Researcher: The target is the putative nuclease ybcO from Enterobacteria phage 82, and the binder is an antibody Fv.

Target sequence: MADLRKAARGRECQVRIPGVCNGNPETSVLAHIRLTGLCGTGTKPPDLIATIACSACHDEIDRRTHFVDAGYAKECALEGMARTQVIWLKEGVIKA

Starting Fv: VH: QITLKESGPTLVKPTQTLTLTCTVSGFSLTDYNVHWIRQPPGKALEWLGVISSEDDKRYNAAFMSRLTITKDNSKNQVVLTMNNMDPVDTATYYCARQDVRYVTLDYWGQGTLVTVSS VL: DIQMTQSPSSLSASVGDRVTITCKASQDIFKTLAWYQQKPGKAPKLLIYDASSRYTGVPDRFSGSGYGTDFTFTISSLQPEDIATYFCQQIKLPPVTFGQGTKLEIK

Backbone model:
């Protein structure tokens, strides 16, 4: 499996929370998405359960900032993960 | 009934500090974000900044050196402070509520005209 | 900053006419565009969000369309009470930015 954390650097944000996203790919990282039942308390999800996110969207989905509703932030994060998975498949970073 | 109302001075001298208060009714500031927007005469609306339900703040970079937004949840008040006013800051100032779901401004105050002149 | 170019700047039409106003974004904003109505001396009112969704209580003669950079707002049959300035707003990136507005007058 490729190093997904390295692959996410420098890419456009896929979370795209309206009014929150900063649009700066230099701030992008692989942001993990915490879903009930996918990881234990205090542990990180697998790198596959993650999205390319700019620093502002990353702060929002991790609830360090609260510019949008938590449910909406989670929806944007899940869409970001789906878009990220499509990028990985198209570029051969991961294989189905 | 959801309302927002801007209040404060209508005339300010250059270099003075503007303080405007947005008083809200029909919703809680612990549940909704409030924005400040202004409209110079004959020009497009300009976004100034936002304060979130949890006191997170973001300012338009063009104004952030002289702009502060605060709130008092118990008084239902959001306060805009803008230092070093200049005649180009003459505008109608609005506060507006952000919809929680669609990230749009669903309720606005009627606005207050602030004139900056000697 | 994302620039919003709105046209026309003013428009005169008769009751019953179809009215079309456009906004062009300086970059792809997907569907993150809203339309507002502001009657003289009144607070702005949200009409359309997500480019094409009508806000609660908005008459169905108001509609919006578009995706990406080019957006259209339409009044299907103009009414006397529609005298107002209409403006668009992008909400993709802060600072959120507005079109300069279209002043609509009735002949």
């Amino acid at each position: 499996m490729a190093d997904l954390r390295k692959a996410a650097r420098g890419r456009e944000c896929q979370v795209r929370i309206p009014g929150v996203c900063n649009g700066n790919p230099e701030t992008s990282v692989l942001a993990h998405i915490r879903l009930t039942g996918l990881c234990g308390t205090g542990t990180k999800p697998p790198d596959l359960i993650a999205t390319i996110a700019c620093s502002a969207c990353h702060d929002e989905i991790d609830r360090r900032t609260h510019f949008v509703d938590a449910g909406y932030a989670k929806e944007c994060a899940l869409e970001g993960m789906a878009r990220t998975q499509v990028i990985w498949l198209k570029e051969g970073v991961i294989k189905a | 009934q959801i309302t927002l109302k801007e209040s404060g001075p209508t005339l300010v001298k250059p270099t003075q500090t503007l303080t405007l208060t947005c008083t809200v009714s029909g919703f809680s500031l612990t549940d909704y974000n409030v924005h400040w927007i202004r409209q110079p005469p004959g020009k497009a609306l300009e976004w100034l900044g936002v304060i979130s339900s949890e006191d997170d703040k973001r300012y338009n970079a063009a104004f952030m050196s002289r702009l502060t937004i605060t709130k008092d949840n118990s008084k239902n008040q959001v306060v805009l402070t803008m230092n070093n006013m200049d005649p180009v800051d003459t505008a109608t100032y609005y506060c507006a509520r952000q919809d929680v779901r669609y990230v749009t401004l669903d309720y606005w105050g009627q606005g207050t005209l602030v004139t900056v002149s000697s | 900053d994302i620039q919003m170019t709105q046209s026309p700047s003013s428009l005169s039409a008769s009751v019953g006419d179809r009215v079309t106003i456009t906004c062009k974004a300086s970059q792809d904003i997907f569907k993150t565009l809203a339309w507002y109505q502001q009657k003289p001396g009144k607070a702005p009112k949200l009409l359309i969000y997500d480019a094409s969704s009508r806000y609660t209580g908005v008459p169905d003669r108001f509609s919006g369309s578009g995706y990406g950079t080019d957006f259209t707002f339409t009044i299907s049959s103009l009414q006397p009470e529609d005298i107002a300035t209409y403006f668009c707003q992008q909400i993709k990136l802060p600072p959120v930015t507005f079109g300069q507005g279209t002043k609509l007058e009735i002949k």

Where is the site?

Modeller: Mostly on two loops, R16 to G23 and R64 to D69, plus helical residues including Y72 and E75. All structures and outcomes here are computed predictions, not measurements. H: and L: mark the antibody's heavy and light chains, unprefixed residues are the target's, and numbering is sequential along each chain. Each mutant is made from, and compared with, the parent sequence, the best design so far.

Researcher: In CDR-H2, H:D56 touches T65 and F67 and hydrogen-bonds to H66's backbone and side chain. In CDR-L3, L:L93 rests on C21 and N22. What does H:D56T/L:L93M do?

Modeller: Predicted affinity decreases sharply, and no reliable pose emerges. Losing aspartate's hydrogen bonds may be responsible, but neither swap is isolated.

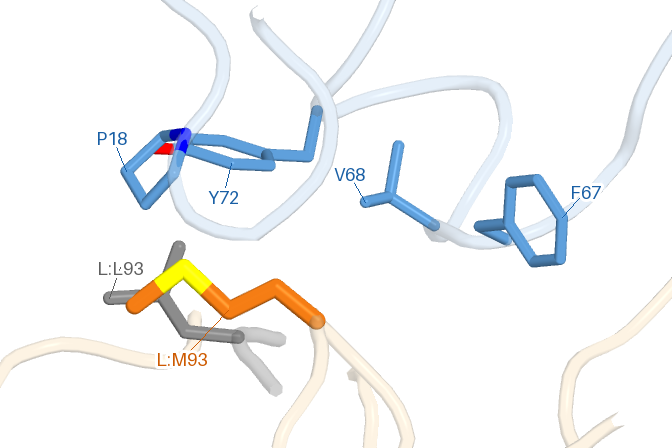
L:L93M with the old binder overlaid on the new pose: old side chain gray, new orange, and target P18, F67, V68 and Y72 blue. Each close-up shows one of several predicted models, with close polar atoms joined by dashes; only those that persist from model to model count as bonds in the text.

Researcher: What about L:L93I alone, beside C21 and N22?

Modeller: Predicted affinity holds about level, so the parent sequence stays. Isoleucine keeps only N22, and contacts gained and lost elsewhere may balance.

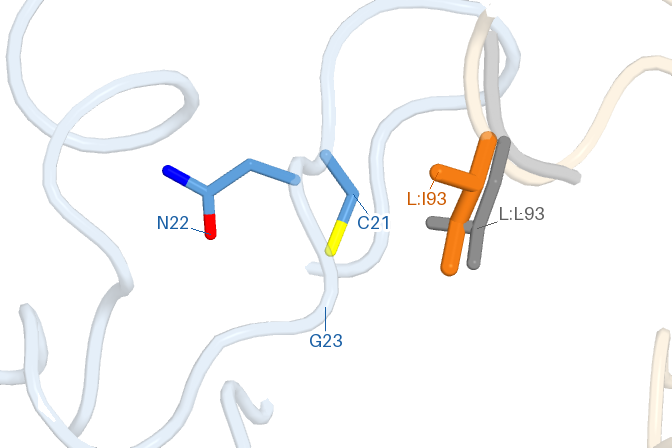
L:L93I with target C21, N22 and G23.

Researcher: And an aromatic ring in that leucine's place, L:L93Y?

Modeller: This mutant is expected to be a weaker binder. Tyrosine touches C21 and G23, while H:Q98 loses its hydrogen bond to F67's backbone and L:I91 leaves P18. In this parent sequence, the ring may shift the interface.

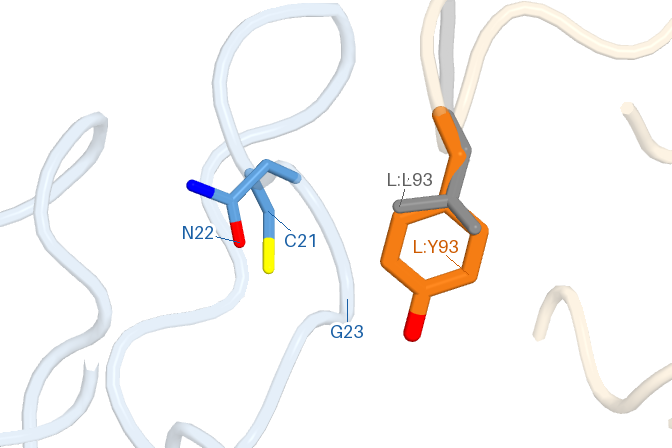
L:L93Y with target C21, N22 and G23.

Researcher: H:R101 in CDR-H3 lies against Y72 and forms a salt bridge with E75. How does H:R101L fare?

Modeller: It is expected to be a much weaker binder. Leucine touches D69 instead, probably lacking the reach and charge that suit Y72 and E75.

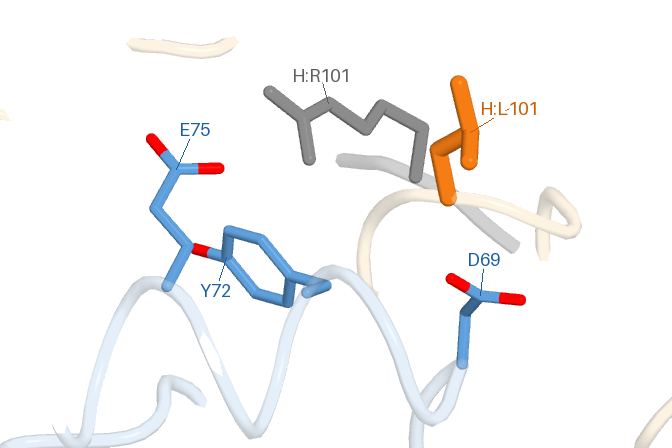
H:R101L with target D69, Y72 and E75.

Researcher: Take H:L29V/H:R58E. H:L29 in CDR-H1 has no steady contact; H:R58 in CDR-H2 hydrogen-bonds to G19's backbone and touches V20 and F67.

Modeller: Predicted affinity decreases. Glutamate keeps only F67, and L:K92 loses its backbone bond to G19. The shorter, acidic side chain is a plausible cause, though H:V29, still off the interface, could contribute.

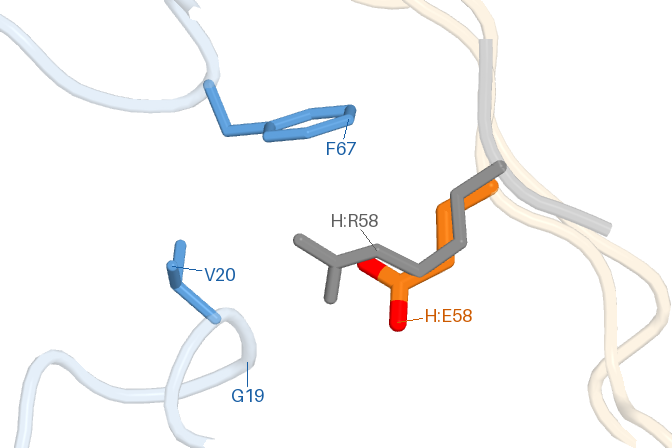
H:R58E with target G19, V20 and F67.

Researcher: L:T32 in CDR-L1 sits on P18, while L:V96 in CDR-L3 makes no lasting contact. What follows from L:T32N/L:V96L?

Modeller: Predicted affinity increases, and this becomes the parent sequence. Asparagine stays on P18 and leucine grazes G19. The fit around that loop may be snugger, but I cannot credit either swap alone.

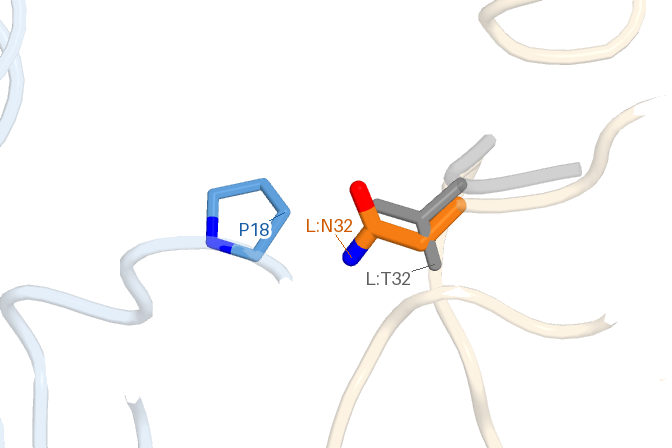
L:T32N with target P18.

Researcher: In CDR-H2, H:V50 contacts F67 and H:E54 contacts H66. What about H:V50G/H:E54Y?

Modeller: A weaker binder is expected. Tyrosine keeps H66, but glycine loses F67, as does H:Q98's hydrogen bond. Removing hydrophobic support from F67 may outweigh new CDR-H3 contacts, although the swaps are not separated.

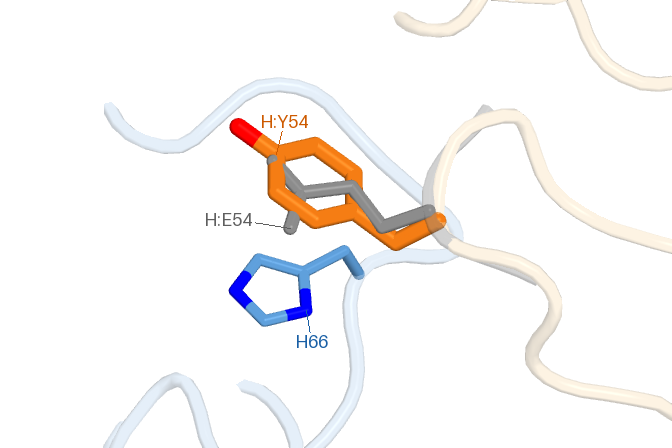
H:E54Y with target H66.

Researcher: Consider H:D56Q/H:R101F. The aspartate meets T65, F67 and H66's backbone; the arginine meets Y72 and E75.

Modeller: There is a large decrease in predicted affinity. Glutamine keeps those contacts and adds a hydrogen bond to R64's backbone, whereas phenylalanine touches only D69. As with H:R101L, the missing salt bridge is the likely cost, though glutamine may share the blame.

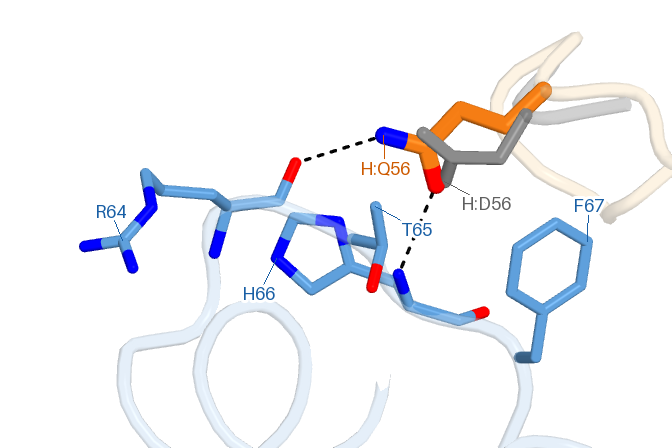
H:D56Q with target R64, T65, H66 and F67.

Researcher: H:R58 now hydrogen-bonds to the backbones of G19 and V20 and leans on F67. What does H:R58V give?

Modeller: Predicted affinity decreases. Valine retains F67 without the hydrogen bonds, and may be too small to fill arginine's space.

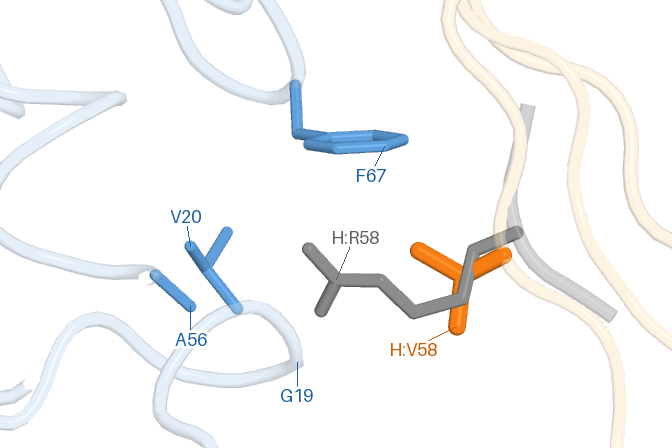
H:R58V with target G19, V20, A56 and F67.

Researcher: H:V100 in CDR-H3 only brushes V68 and D69. And H:V100L?

Modeller: It is expected to be a stronger binder and is carried forward. Leucine settles against both residues, and its backbone hydrogen-bonds to D69's. The longer side chain probably helps seat the loops together.

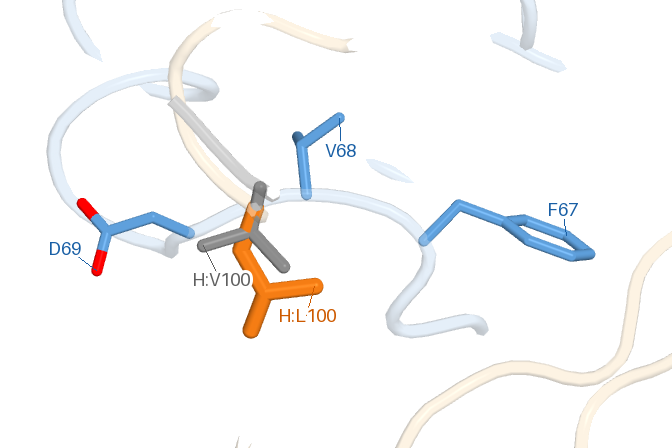
H:V100L with target F67, V68 and D69.

Researcher: H:N33 in CDR-H1 hydrogen-bonds to F67's backbone, and H:T104 in CDR-H3 has no stable contact. How about H:N33P/H:T104I?

Modeller: Predicted affinity is essentially unchanged, and neither swap is kept. Proline barely reaches F67, isoleucine stays off the target, and H:L100 loses its packing. A new contact between H:Y102 and Y72 may compensate.

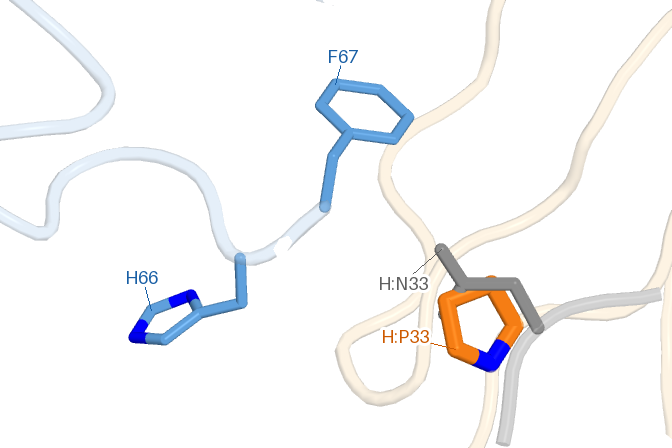
H:N33P with target H66 and F67.

Researcher: H:E54K reverses the charge of a residue lying against H66. What happens?

Modeller: Little changes in predicted affinity, so the parent sequence stands. Lysine also rests on H66, suggesting that charge matters little here.

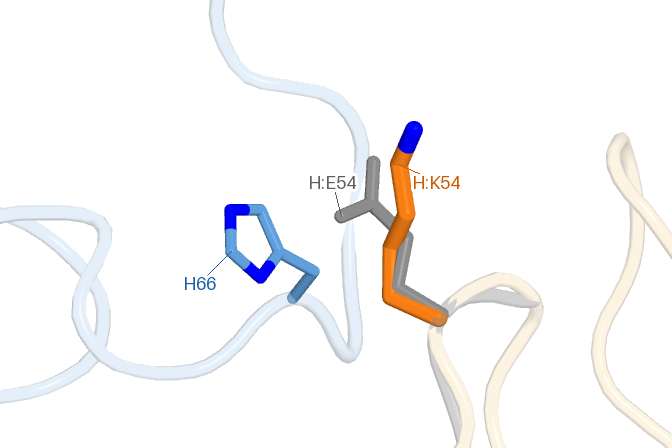
H:E54K with target H66.

Researcher: H:V103 in CDR-H3 sits against P18. What does H:V103L do?

Modeller: The mutant is expected to be a weaker binder. Leucine keeps P18 and adds V68 and Y72, but H:R101 trades Y72 for D69. The extra bulk seems to displace the arginine.

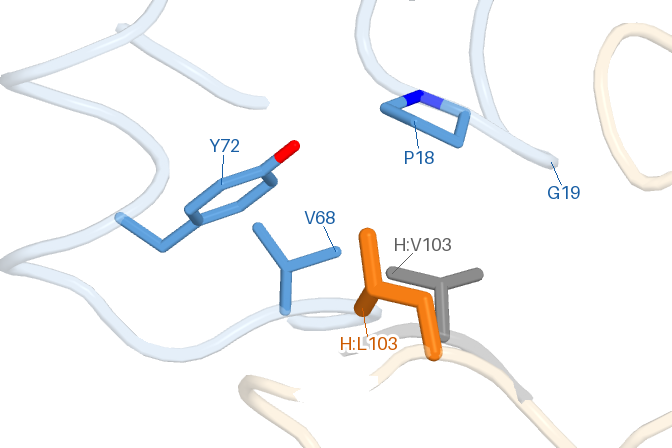
H:V103L with target P18, G19, V68 and Y72.

Researcher: And H:S52Y, where the CDR-H2 serine touches F67?

Modeller: Predicted affinity decreases steeply. Tyrosine contacts F67 and hydrogen-bonds to G19's backbone, but H:V50 loses F67, and H:D56 loses T65 and its bond to H66's backbone. The ring probably overcrowds the pocket around F67.

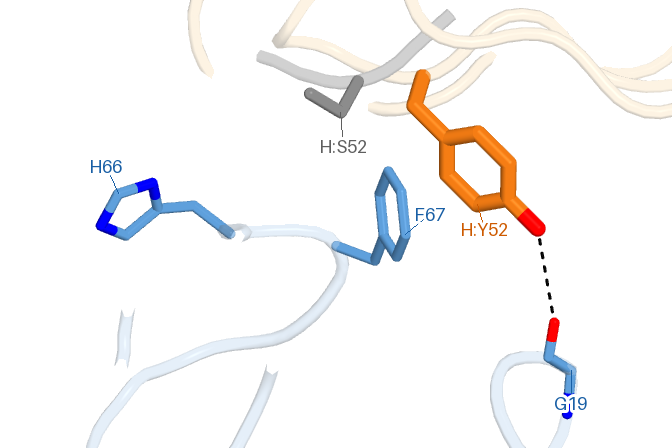
H:S52Y with target G19, H66 and F67.

Researcher: H:R58 currently bonds to V20's backbone and touches F67. What about H:R58F?

Modeller: Predicted affinity stays about the same, and arginine is retained. Phenylalanine lies against F67 with no hydrogen bond. Taken with glutamate and valine, this suggests that a large packing surface matters more here than the bond.

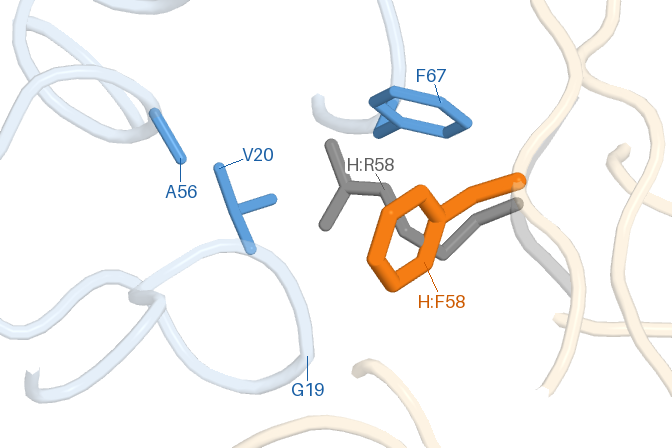
H:R58F with target G19, V20, A56 and F67.

Researcher: L:K92 in CDR-L3 shares a backbone-to-backbone hydrogen bond with G19. How does L:K92R compare?

Modeller: Predicted affinity increases slightly, making this the parent sequence. Arginine keeps the same bond, so the contacts do not explain the gain.

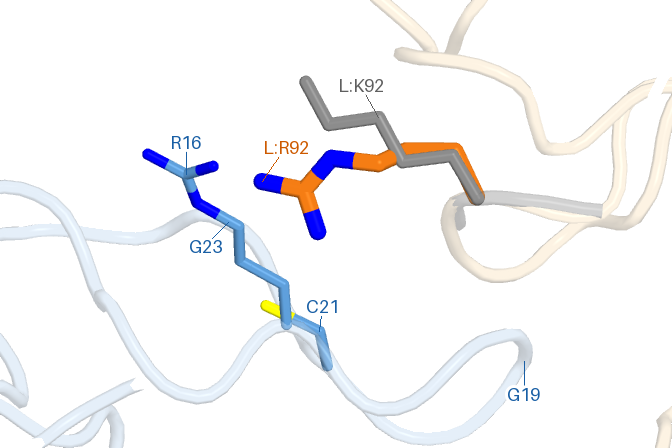
L:K92R with target R16, G19, C21 and G23.

Researcher: Here L:L93 only skims G19, C21, N22 and G23. What does L:L93Y do in this background?

Modeller: It is expected to bind about equally well and is not adopted. Tyrosine packs against C21, N22 and G23 without the earlier losses elsewhere, so its effect apparently depends on the surrounding sequence.

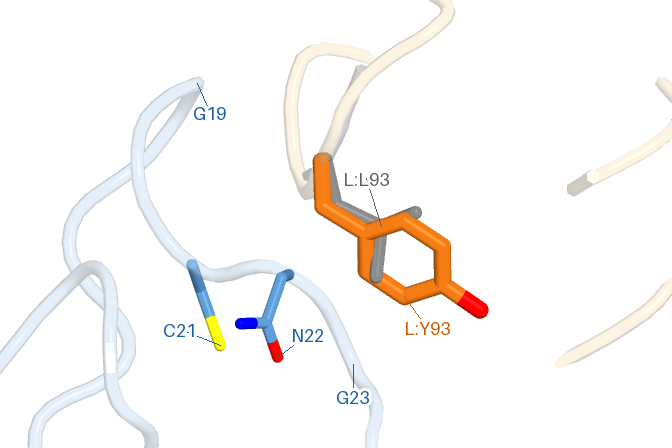
L:L93Y with target G19, C21, N22 and G23.

Researcher: Which design is best overall?

Modeller: The one carrying H:V100L/L:T32N/L:K92R/L:V96L. It is expected to be a much stronger binder than the start, and its interface is predicted with confidence.

Final Fv: VH: QITLKESGPTLVKPTQTLTLTCTVSGFSLTDYNVHWIRQPPGKALEWLGVISSEDDKRYNAAFMSRLTITKDNSKNQVVLTMNNMDPVDTATYYCARQDLRYVTLDYWGQGTLVTVSS VL: DIQMTQSPSSLSASVGDRVTITCKASQDIFKNLAWYQQKPGKAPKLLIYDASSRYTGVPDRFSGSGYGTDFTFTISSLQPEDIATYFCQQIRLPPLTFGQGTKLEIK

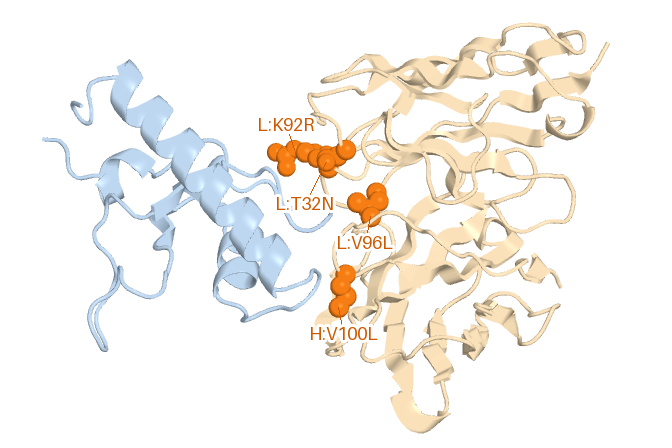
The final complex, target pale blue and binder pale orange, with side chains that differ from the start as orange spheres.

Researcher: What does this target want from a binder?

Modeller: The predictions favor a close-fitting pocket around F67: hydrophobic H:V50, small H:S52, H:D56 bonding to H66's backbone, and a large side chain, arginine or phenylalanine, at H:58. In CDR-H3 they favor leucine at H:100 against D69, a long, positive arginine at H:101 for E75, and compact valine at H:103 on P18.

The light chain holds G19 through the backbones of L:I91 and L:R92, with L:N32 and L:L96 favored as a pair beside P18 and G19. H:54 accepts either charge, and L:93 tolerates some swaps without gain. The predictions argue against removing H:R101's charge, shrinking H:58, or enlarging H:52 or H:103, where added contacts come at the neighbours' expense.